# Mutating a minibinder against DinB

The target is the damage-inducible protein DinB from Planctomycetota.

Target sequence: MNPADPVWVQLAHDRWASRNVFAACAGVGEAVLHRRFEMGLGSLHDTAVHIVGALRLWTDVLAMRPGRPWIDGAPRRTPGELMEILGEAAGDLSAHAWDGPMDQWLERERLGTVHRYTRAVVIAHVTTHGMHHRAQMLNMLRHAGVSPLPHSSVVEWGRAGCPG

Starting minibinder: GDDELLTEAQVISVIENRSIPETARALRRAAEKYKAAGAPESDVSLLEVLAGIAERNVREGDGSPPSAQFARLQELLEF

Computed backbone of the complex, before any changes:
């Protein structure tokens, strides 16, 4: 725990917020979990899997290791399985976020194109990407009649004492 | 020719410029060619996931407008 470190703050908040939103998905039932919306990856389930996929992808970049196979919404996962893969991916990200200095240049080759970013940029991307897709999931939950919505904002997390 | 791997720019162009059924076929073929060439697993699986999303859209015809279906593929690419 290092609440003075902005990197720790970004990663710890991202994990807490995703856990809250994924936990809300456990209560909506199978029909709502797979209901189609015109946002995100098309459903709560598929958008949740995409959040985890990004955590996996960017952790491989931070760890300077070969990219793992991508995951998507096929096969369908239960809410418990979604929570499990979230916990595994978030833990792996935390284990590798500080493998080098924040100004270290990292590379990712995708379909023959080499992309370069600093470690700091990768961390900022993966946490803001998480926020982007959580916002889509919160809108899906609201349209599905979920009330109250799960807490997900950084200042709410901070006022609660930066919970794990 | 037949052995040529689509570049990243060409994959994006397929997604942006072709119908969903044409995109699904093009991405599936690209995934097969990448796999046959021994390309990195992350590239093969990316193409397989994109193809699968497009193929599901063809099968299910979920009533979404074409722009929403393309946006789902773009979300995966822009993550």
């Amino acid at each position: 725990m290092n609440p003075a470190d902005p990197v720790w703050v970004q990663l710890a908040h991202d994990r807490w917020a995703s856990r809250n939103v994924f936990a809300a998905c456990a209560g909506v039932g199978e029909a709502v979990l797979h209901r189609r919306f015109e946002m995100g990856l098309g459903s709560l389930h598929d958008t949740a899997v995409h959040i985890v996929g990004a955590l996996r992808l960017w952790t491989d970049v931070l760890a300077m290791r070969p990219g793992r196979p991508w995951i998507d919404g096929a096969p369908r996962r239960t809410p418990g399985e979604l929570m499990e893969i979230l916990g595994e991916a978030a833990g792996d990200l935390s284990a590798h976020a500080w493998d080098g200095p924040m100004d270290q240049w990292l590379e990712r080759e995708r379909l023959g194109t080499v992309h370069r970013y600093t470690r700091a940029v990768v961390i900022a991307h993966v946490t803001t990407h998480g926020m982007h897709h959580r916002a889509q999931m919160l809108n899906m939950l609201r349209h599905a009649g979920v009330s109250p919505l799960p807490h997900s904002s950084v200042v709410e997390w901070g006022r609660a004492g930066c919970p794990g | 020719g037949d052995d040529e791997l689509l570049t990243e720019a060409q994959v994006i162009s397929v997604i942006e410029n072709r119908s969903i059924p044409e995109t699904a076929r093009a991405l599936r073929r690209a995934a097969e060619k990448y796999k046959a060439a021994g390309a990195p697993e992350s590239d093969v699986s990316l193409l397989e996931v994109l193809a699968g999303i497009a193929e599901r859209n063809v099968r299910e015809g979920d009533g979404s407008p074409p722009s929403a279906q393309f946006a789902r593929l773009q979300e995966l690419l822009e993550f």

Every structure and binding effect here is a computer prediction, not a measurement.

## R56F and E75I

In the binder, Arg56 on helix 3 has no lasting partner, while Glu75 on helix 4 hydrogen-bonds to target His132 and Gln136 and touches His133. What do R56F and E75I do to affinity?

Result: Predicted affinity holds steady, and the starting design remains the incumbent. Phe56 finds no partner, and Ile75 lies against target Leu41, His50 and His133. Nonpolar contact may offset the lost hydrogen bonds.

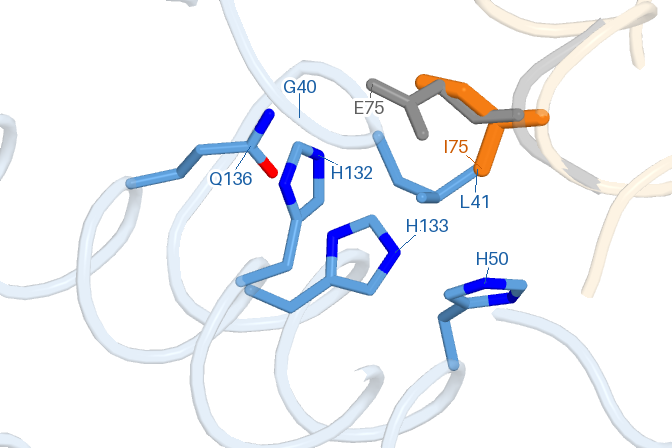
E75I (old side chain gray, new orange) among target Leu41, His50, His132, His133 and Gln136 (blue). Each close-up shows one of several predicted models, with close polar atoms joined by dashes; a bond that most other predictions lack is treated as absent in the text.

## E75S, L76V and F79L

Beyond Glu75, binder Leu76 touches target Trp70, and the terminal Phe79 meets target Leu57, Trp58, Trp70 and Arg108. How does shrinking all three affect recognition?

Result: Predicted recognition improves, making this mutant the incumbent. Ser75 makes only glancing contact, Val76 keeps target Trp70, and Leu79 settles against target His50, Gly53, Ala54, Leu57 and Trp70, with a backbone hydrogen bond to Trp58. Smaller side chains may seat the tail better, though no single mutation can claim the gain.

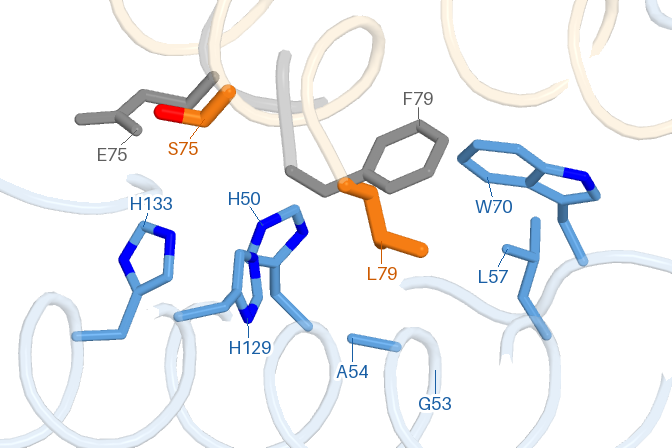
F79L and E75S with target His50, Leu57, Trp70 and His133.

## E8M, L47F and V76K

Binder Glu8, on helix 1, forms a salt bridge with target Arg110 and hydrogen bonds with His115 and the Leu111 backbone. Binder Leu47 touches target Leu111, and Val76 touches target Trp70. Do E8M, L47F and V76K make a better binder?

Result: No, a far poorer one is predicted, with no reliable pose. Losing the salt bridge or burying lysine's charge could be responsible.

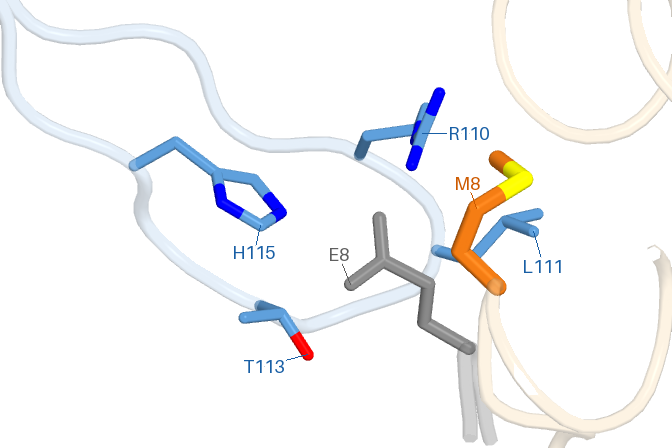
E8M laid onto the incumbent's pose, near target Arg110, Leu111 and His115.

## D43K and D62V

Binder Asp43, on helix 3, hydrogen-bonds to the backbone of target Leu111, and loop residue Asp62 pairs with target Arg36. Is D43K with D62V an upgrade?

Result: No, it is a large predicted downgrade, and the binder's placement becomes uncertain. Removing two acids and adding a lysine probably suits this arginine-bearing surface poorly.

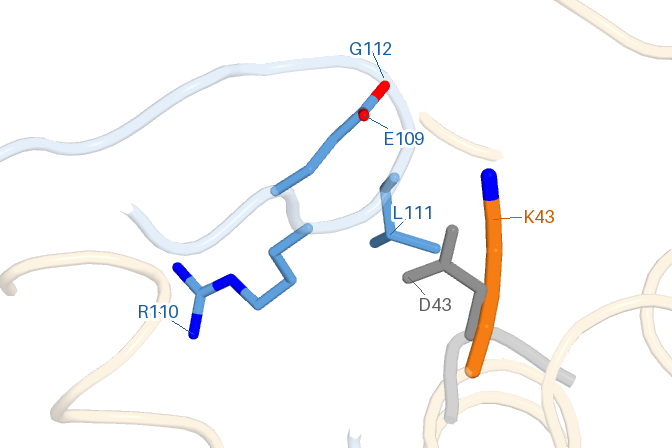
D43K overlaid on the incumbent's pose, beside target Arg110 and Leu111.

## D62N, E78S and L79Y

Binder Asp62 pairs with target Arg36, Glu78 grazes target His125, and Leu79 nestles by target Ala54 and Leu57. Where does a mutant with D62N, E78S and L79Y rank?

Result: Far below the incumbent in predicted binding. The binder shifts, Asn62 loses the salt bridge, and Ser78 makes only faint contact. Tyr79 keeps target Leu57 but leaves Ala54. Lost charge and a bulkier tail may both contribute.

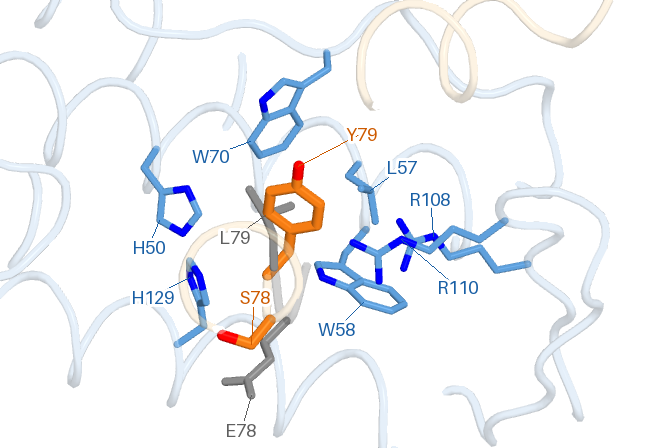
L79Y and E78S with target His50, Leu57, Trp70 and His129.

## V49S and L79F

Binder Val49, on helix 3, rests against target Asp72, while Leu79 reaches target His50, Gly53 and Ala54. How does V49S with L79F compare with the incumbent?

Result: It is predicted to roughly match it and is not kept. Ser49 hydrogen-bonds to target Asp72. Phe79 gives up those three leucine contacts but adds a backbone hydrogen bond to target His125, so gains and losses may cancel.

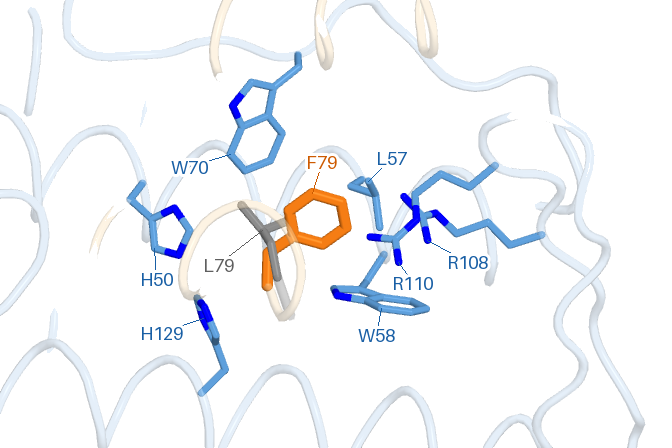
L79F among target His50, Leu57, Trp58 and Trp70.

## E8Y and I53H

Binder Glu8 pairs with target Arg110, and Ile53, on helix 3, just brushes target Leu41. What do E8Y and I53H do to affinity?

Result: They lower predicted affinity. Tyr8 hydrogen-bonds to target Arg110, and His53 to target Asp72. These bonds may not repay the lost salt bridge.

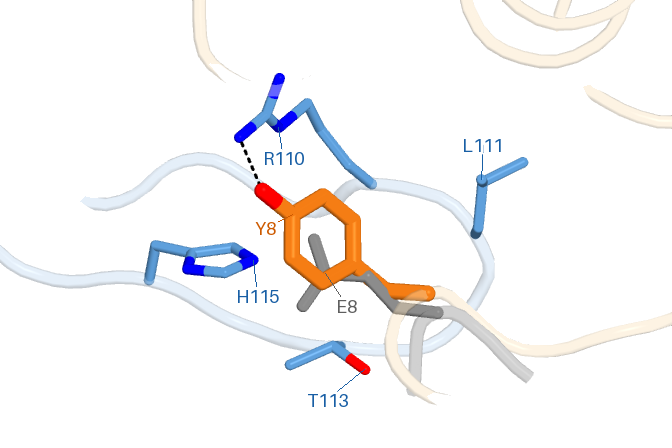
E8Y beside target Arg110, Leu111 and His115.

## Y34W, S42G and S45K

Binder Tyr34, on helix 2, touches target Leu111. On helix 3, Ser42 meets target Gly67, and Ser45 hydrogen-bonds to the backbone of target Trp70. How do these three mutations affect recognition?

Result: Predicted recognition suffers badly. Trp34 retains its contact and Lys45 pairs with target Asp72, but Gly42 loses touch, and hydrogen bonds from binder positions 45 and 8 to the target backbone disappear. Larger side chains may disturb a close fit, and glycine may loosen the helix.

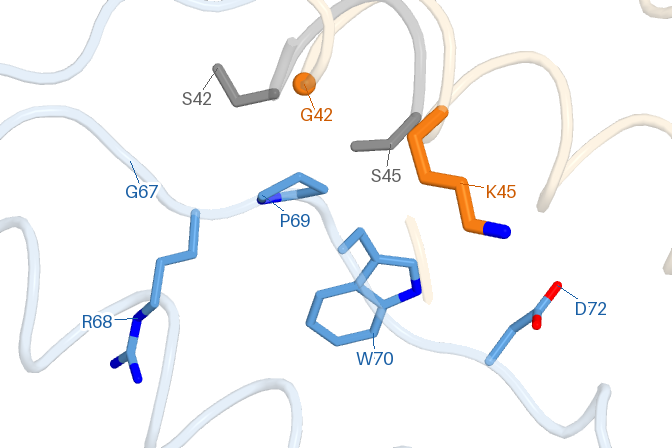
S45K and S42G along target Gly67, Pro69, Trp70 and Asp72.

## E8F, R56W and P65K

In the incumbent, Glu8 pairs with target Arg110, Arg56 pairs with target Asp46, and loop residue Pro65 leans on target Glu38. Do E8F, R56W and P65K give a better binder?

Result: No, the prediction is much poorer. No convincing pose emerges, so contacts cannot explain the drop.

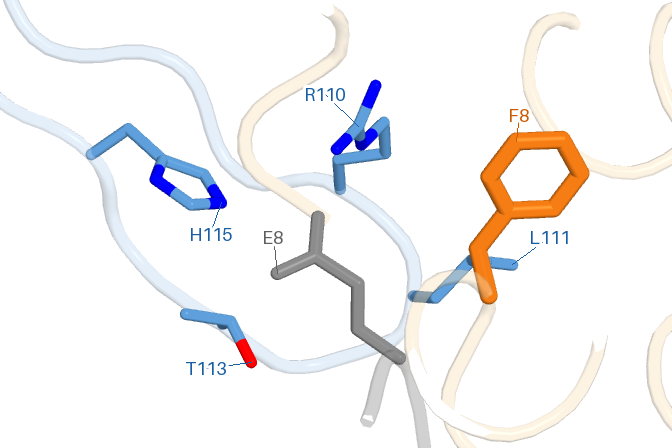
E8F placed on the incumbent's pose, near target Arg110, Leu111 and His115.

## L47M and V49I

On binder helix 3, Leu47 touches target Leu111 and Val49 touches target Asp72. Is L47M with V49I an upgrade?

Result: No, it is a predicted sideways move, and the incumbent stays. Met47 keeps its contact, while Ile49 also reaches target Trp70 and Ile71. Similar hydrophobic residues seem tolerated, but extra contact brings no clear benefit.

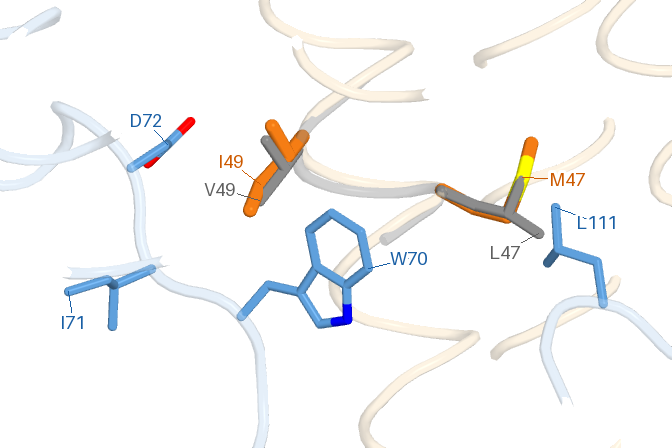
V49I and L47M with target Trp70, Ile71, Asp72 and Leu111.

## D43V, L46G and S75N

Binder Asp43 hydrogen-bonds to target Leu111, Leu46 lies against target Trp70, Arg110 and Leu111, and Ser75 skims target Leu41. How does this triple mutant rank?

Result: Far below the incumbent in computed binding. Asn75 gains hydrogen bonds to target Gly40 and His50, but Val43 and Gly46 scarcely reach the target. A weaker hold around target Leu111 probably outweighs the new bonds.

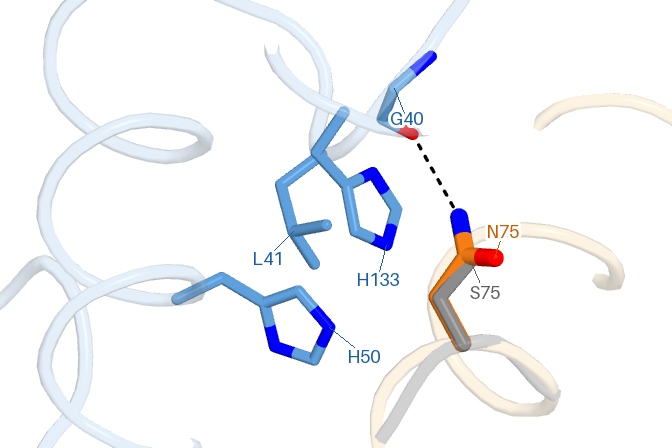
S75N among target Gly40, Leu41, His50 and His133.

## E8Q, Y34V and R56N

Binder Glu8 and Arg56 form salt bridges with target Arg110 and Asp46 respectively, and Tyr34 touches target Leu111. How does a mutant with E8Q, Y34V and R56N fare?

Result: It is expected to underperform the incumbent by a wide margin. Gln8 hydrogen-bonds to target Arg110, but both salt bridges vanish and Val34 falls short of target Leu111. Loosening the grip on that target segment is a plausible cause.

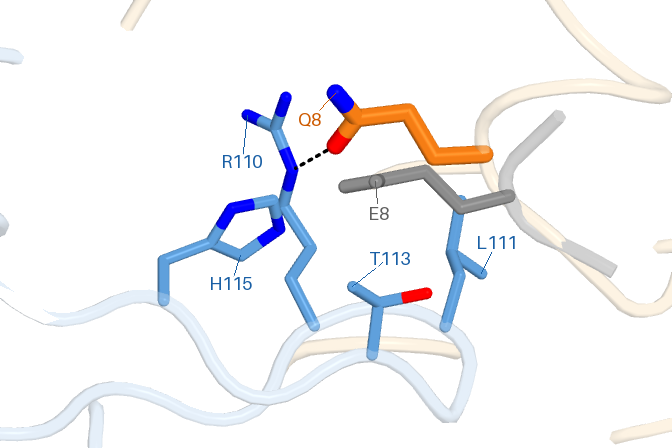
E8Q beside target Arg110, Leu111 and His115.

## L47E and S75L

Binder Leu47 sits against target Leu111, while Ser75 lightly brushes target Leu41, His50 and His133. What do L47E and S75L do to affinity?

Result: Predicted affinity drops sharply, leaving no dependable pose. Placing a charge against the target's nonpolar leucine is probably costly, although Leu75 may share the blame.

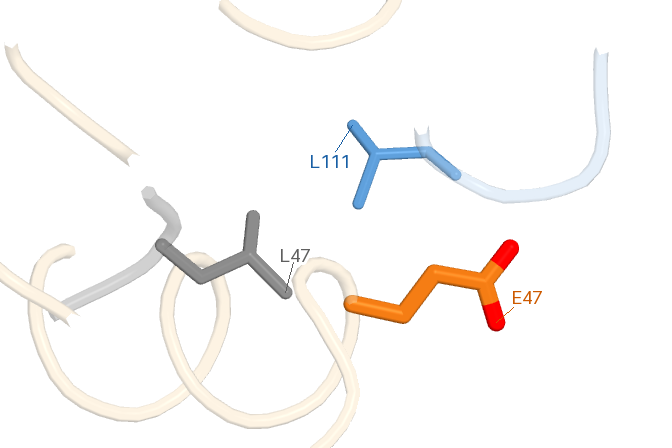
L47E superimposed on the incumbent's pose, beside target Leu111.

## E41Q and R56G

Binder Glu41, on helix 3, touches target Pro69. Arg56 pairs with target Asp46 but sits near the target's like-charged Arg36. How do E41Q and R56G affect recognition?

Result: Modelled recognition is essentially unchanged, so neither is kept. Gln41 retains its contact, and Gly56 makes none that lasts. The salt bridge seems dispensable, perhaps because repulsion disappears with it.

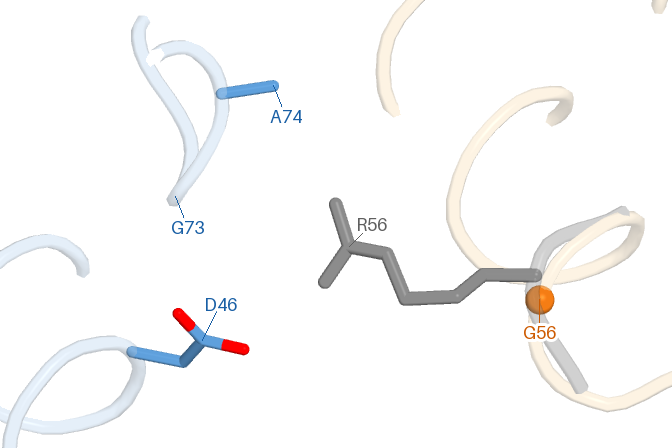
R56G near target Asp46, Gly73 and Ala74.

## L47F and L79R

Binder Leu47 meets target Leu111, and Leu79 occupies the largely nonpolar patch around target Leu57 and Trp70. Is L47F with L79R a better binder?

Result: No, it is predicted to be far poorer and cannot be placed reliably. Phenylalanine may crowd position 47, or arginine's charge may suit the patch badly.

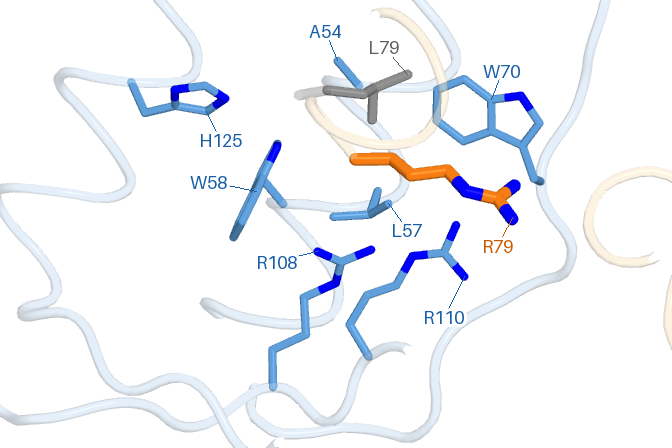
L79R laid onto the incumbent's pose, among target Leu57, Trp58, Trp70 and Arg108.

## V49S and L79P

Binder Val49 touches target Asp72, and Leu79 contacts target His50, Leu57 and Trp70, among others. Is V49S with L79P an upgrade?

Result: Yes, it is a predicted upgrade and becomes the incumbent. Ser49 hydrogen-bonds to target Trp70 and Asp72. Pro79 rests on target Trp70, with backbone hydrogen bonds to Trp58 and His125, and binder Glu78 gains a salt bridge with target Arg110. V49S only broke even alongside Phe79, so proline is its better partner, perhaps because it stiffens the tail.

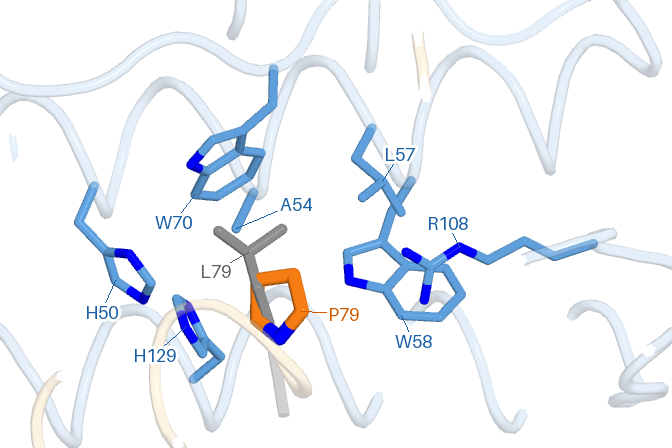
L79P among target His50, Leu57, Trp58 and Trp70.

## E41V and S64E

Binder Glu41 touches target Pro69, and loop residue Ser64 grazes target Phe37 and Glu38. Where does E41V with S64E rank?

Result: Level with the incumbent in predicted binding, and it is not kept. Val41 preserves its contact, and Glu64 stays peripheral. Binder Asp62 loses its salt bridge with target Arg36, suggesting that this pair is not essential.

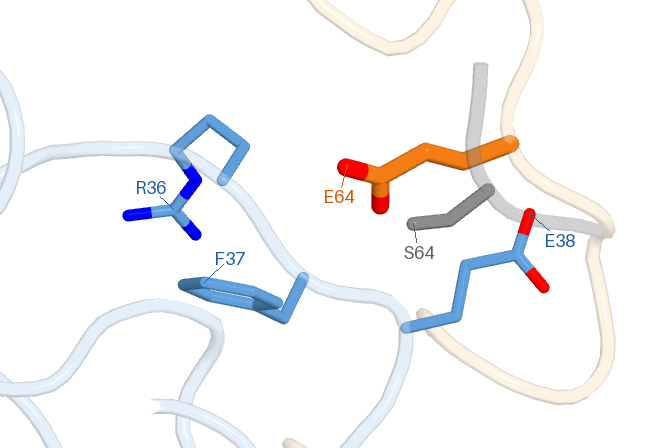
S64E near target Arg36, Phe37 and Glu38.

## The final design

The best design carries V49S, E75S, L76V and F79P relative to the start. It is predicted to bind far better, with a confidently modelled interface.

Final sequence: GDDELLTEAQVISVIENRSIPETARALRRAAEKYKAAGAPESDVSLLESLAGIAERNVREGDGSPPSAQFARLQSVLEP

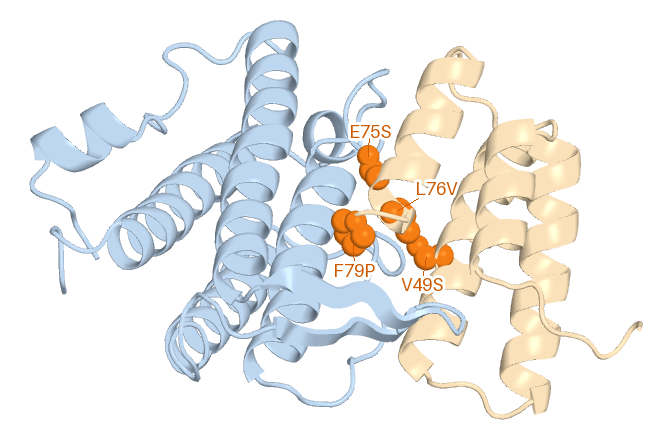
The final complex, with the target pale blue, the binder pale orange and mutated side chains as orange spheres.

## What this target wants from a binder

The predictions favor a firm hold on target Arg110 and Leu111. Binder Glu8 supplies a salt bridge, Asp43 bonds to the target backbone, and Val11, Tyr34, Leu46 and Leu47 surround the leucine with hydrophobic surface.

Around target Trp70, they favor compact binder residues: hydrogen-bonding serines at 45 and 49, valine at 76 and proline at 79, with a small Ser75 and an acidic Glu78 nearby. Binder positions 41, 56 and 64 appear more forgiving.

They disfavor mutants that replace Glu8 or Asp43, trim Tyr34 or Leu46, put charge or an aromatic ring at 47, or add positive charge at 45, 76 or 79. Each of these came with other mutations, so the individual penalties remain inferences.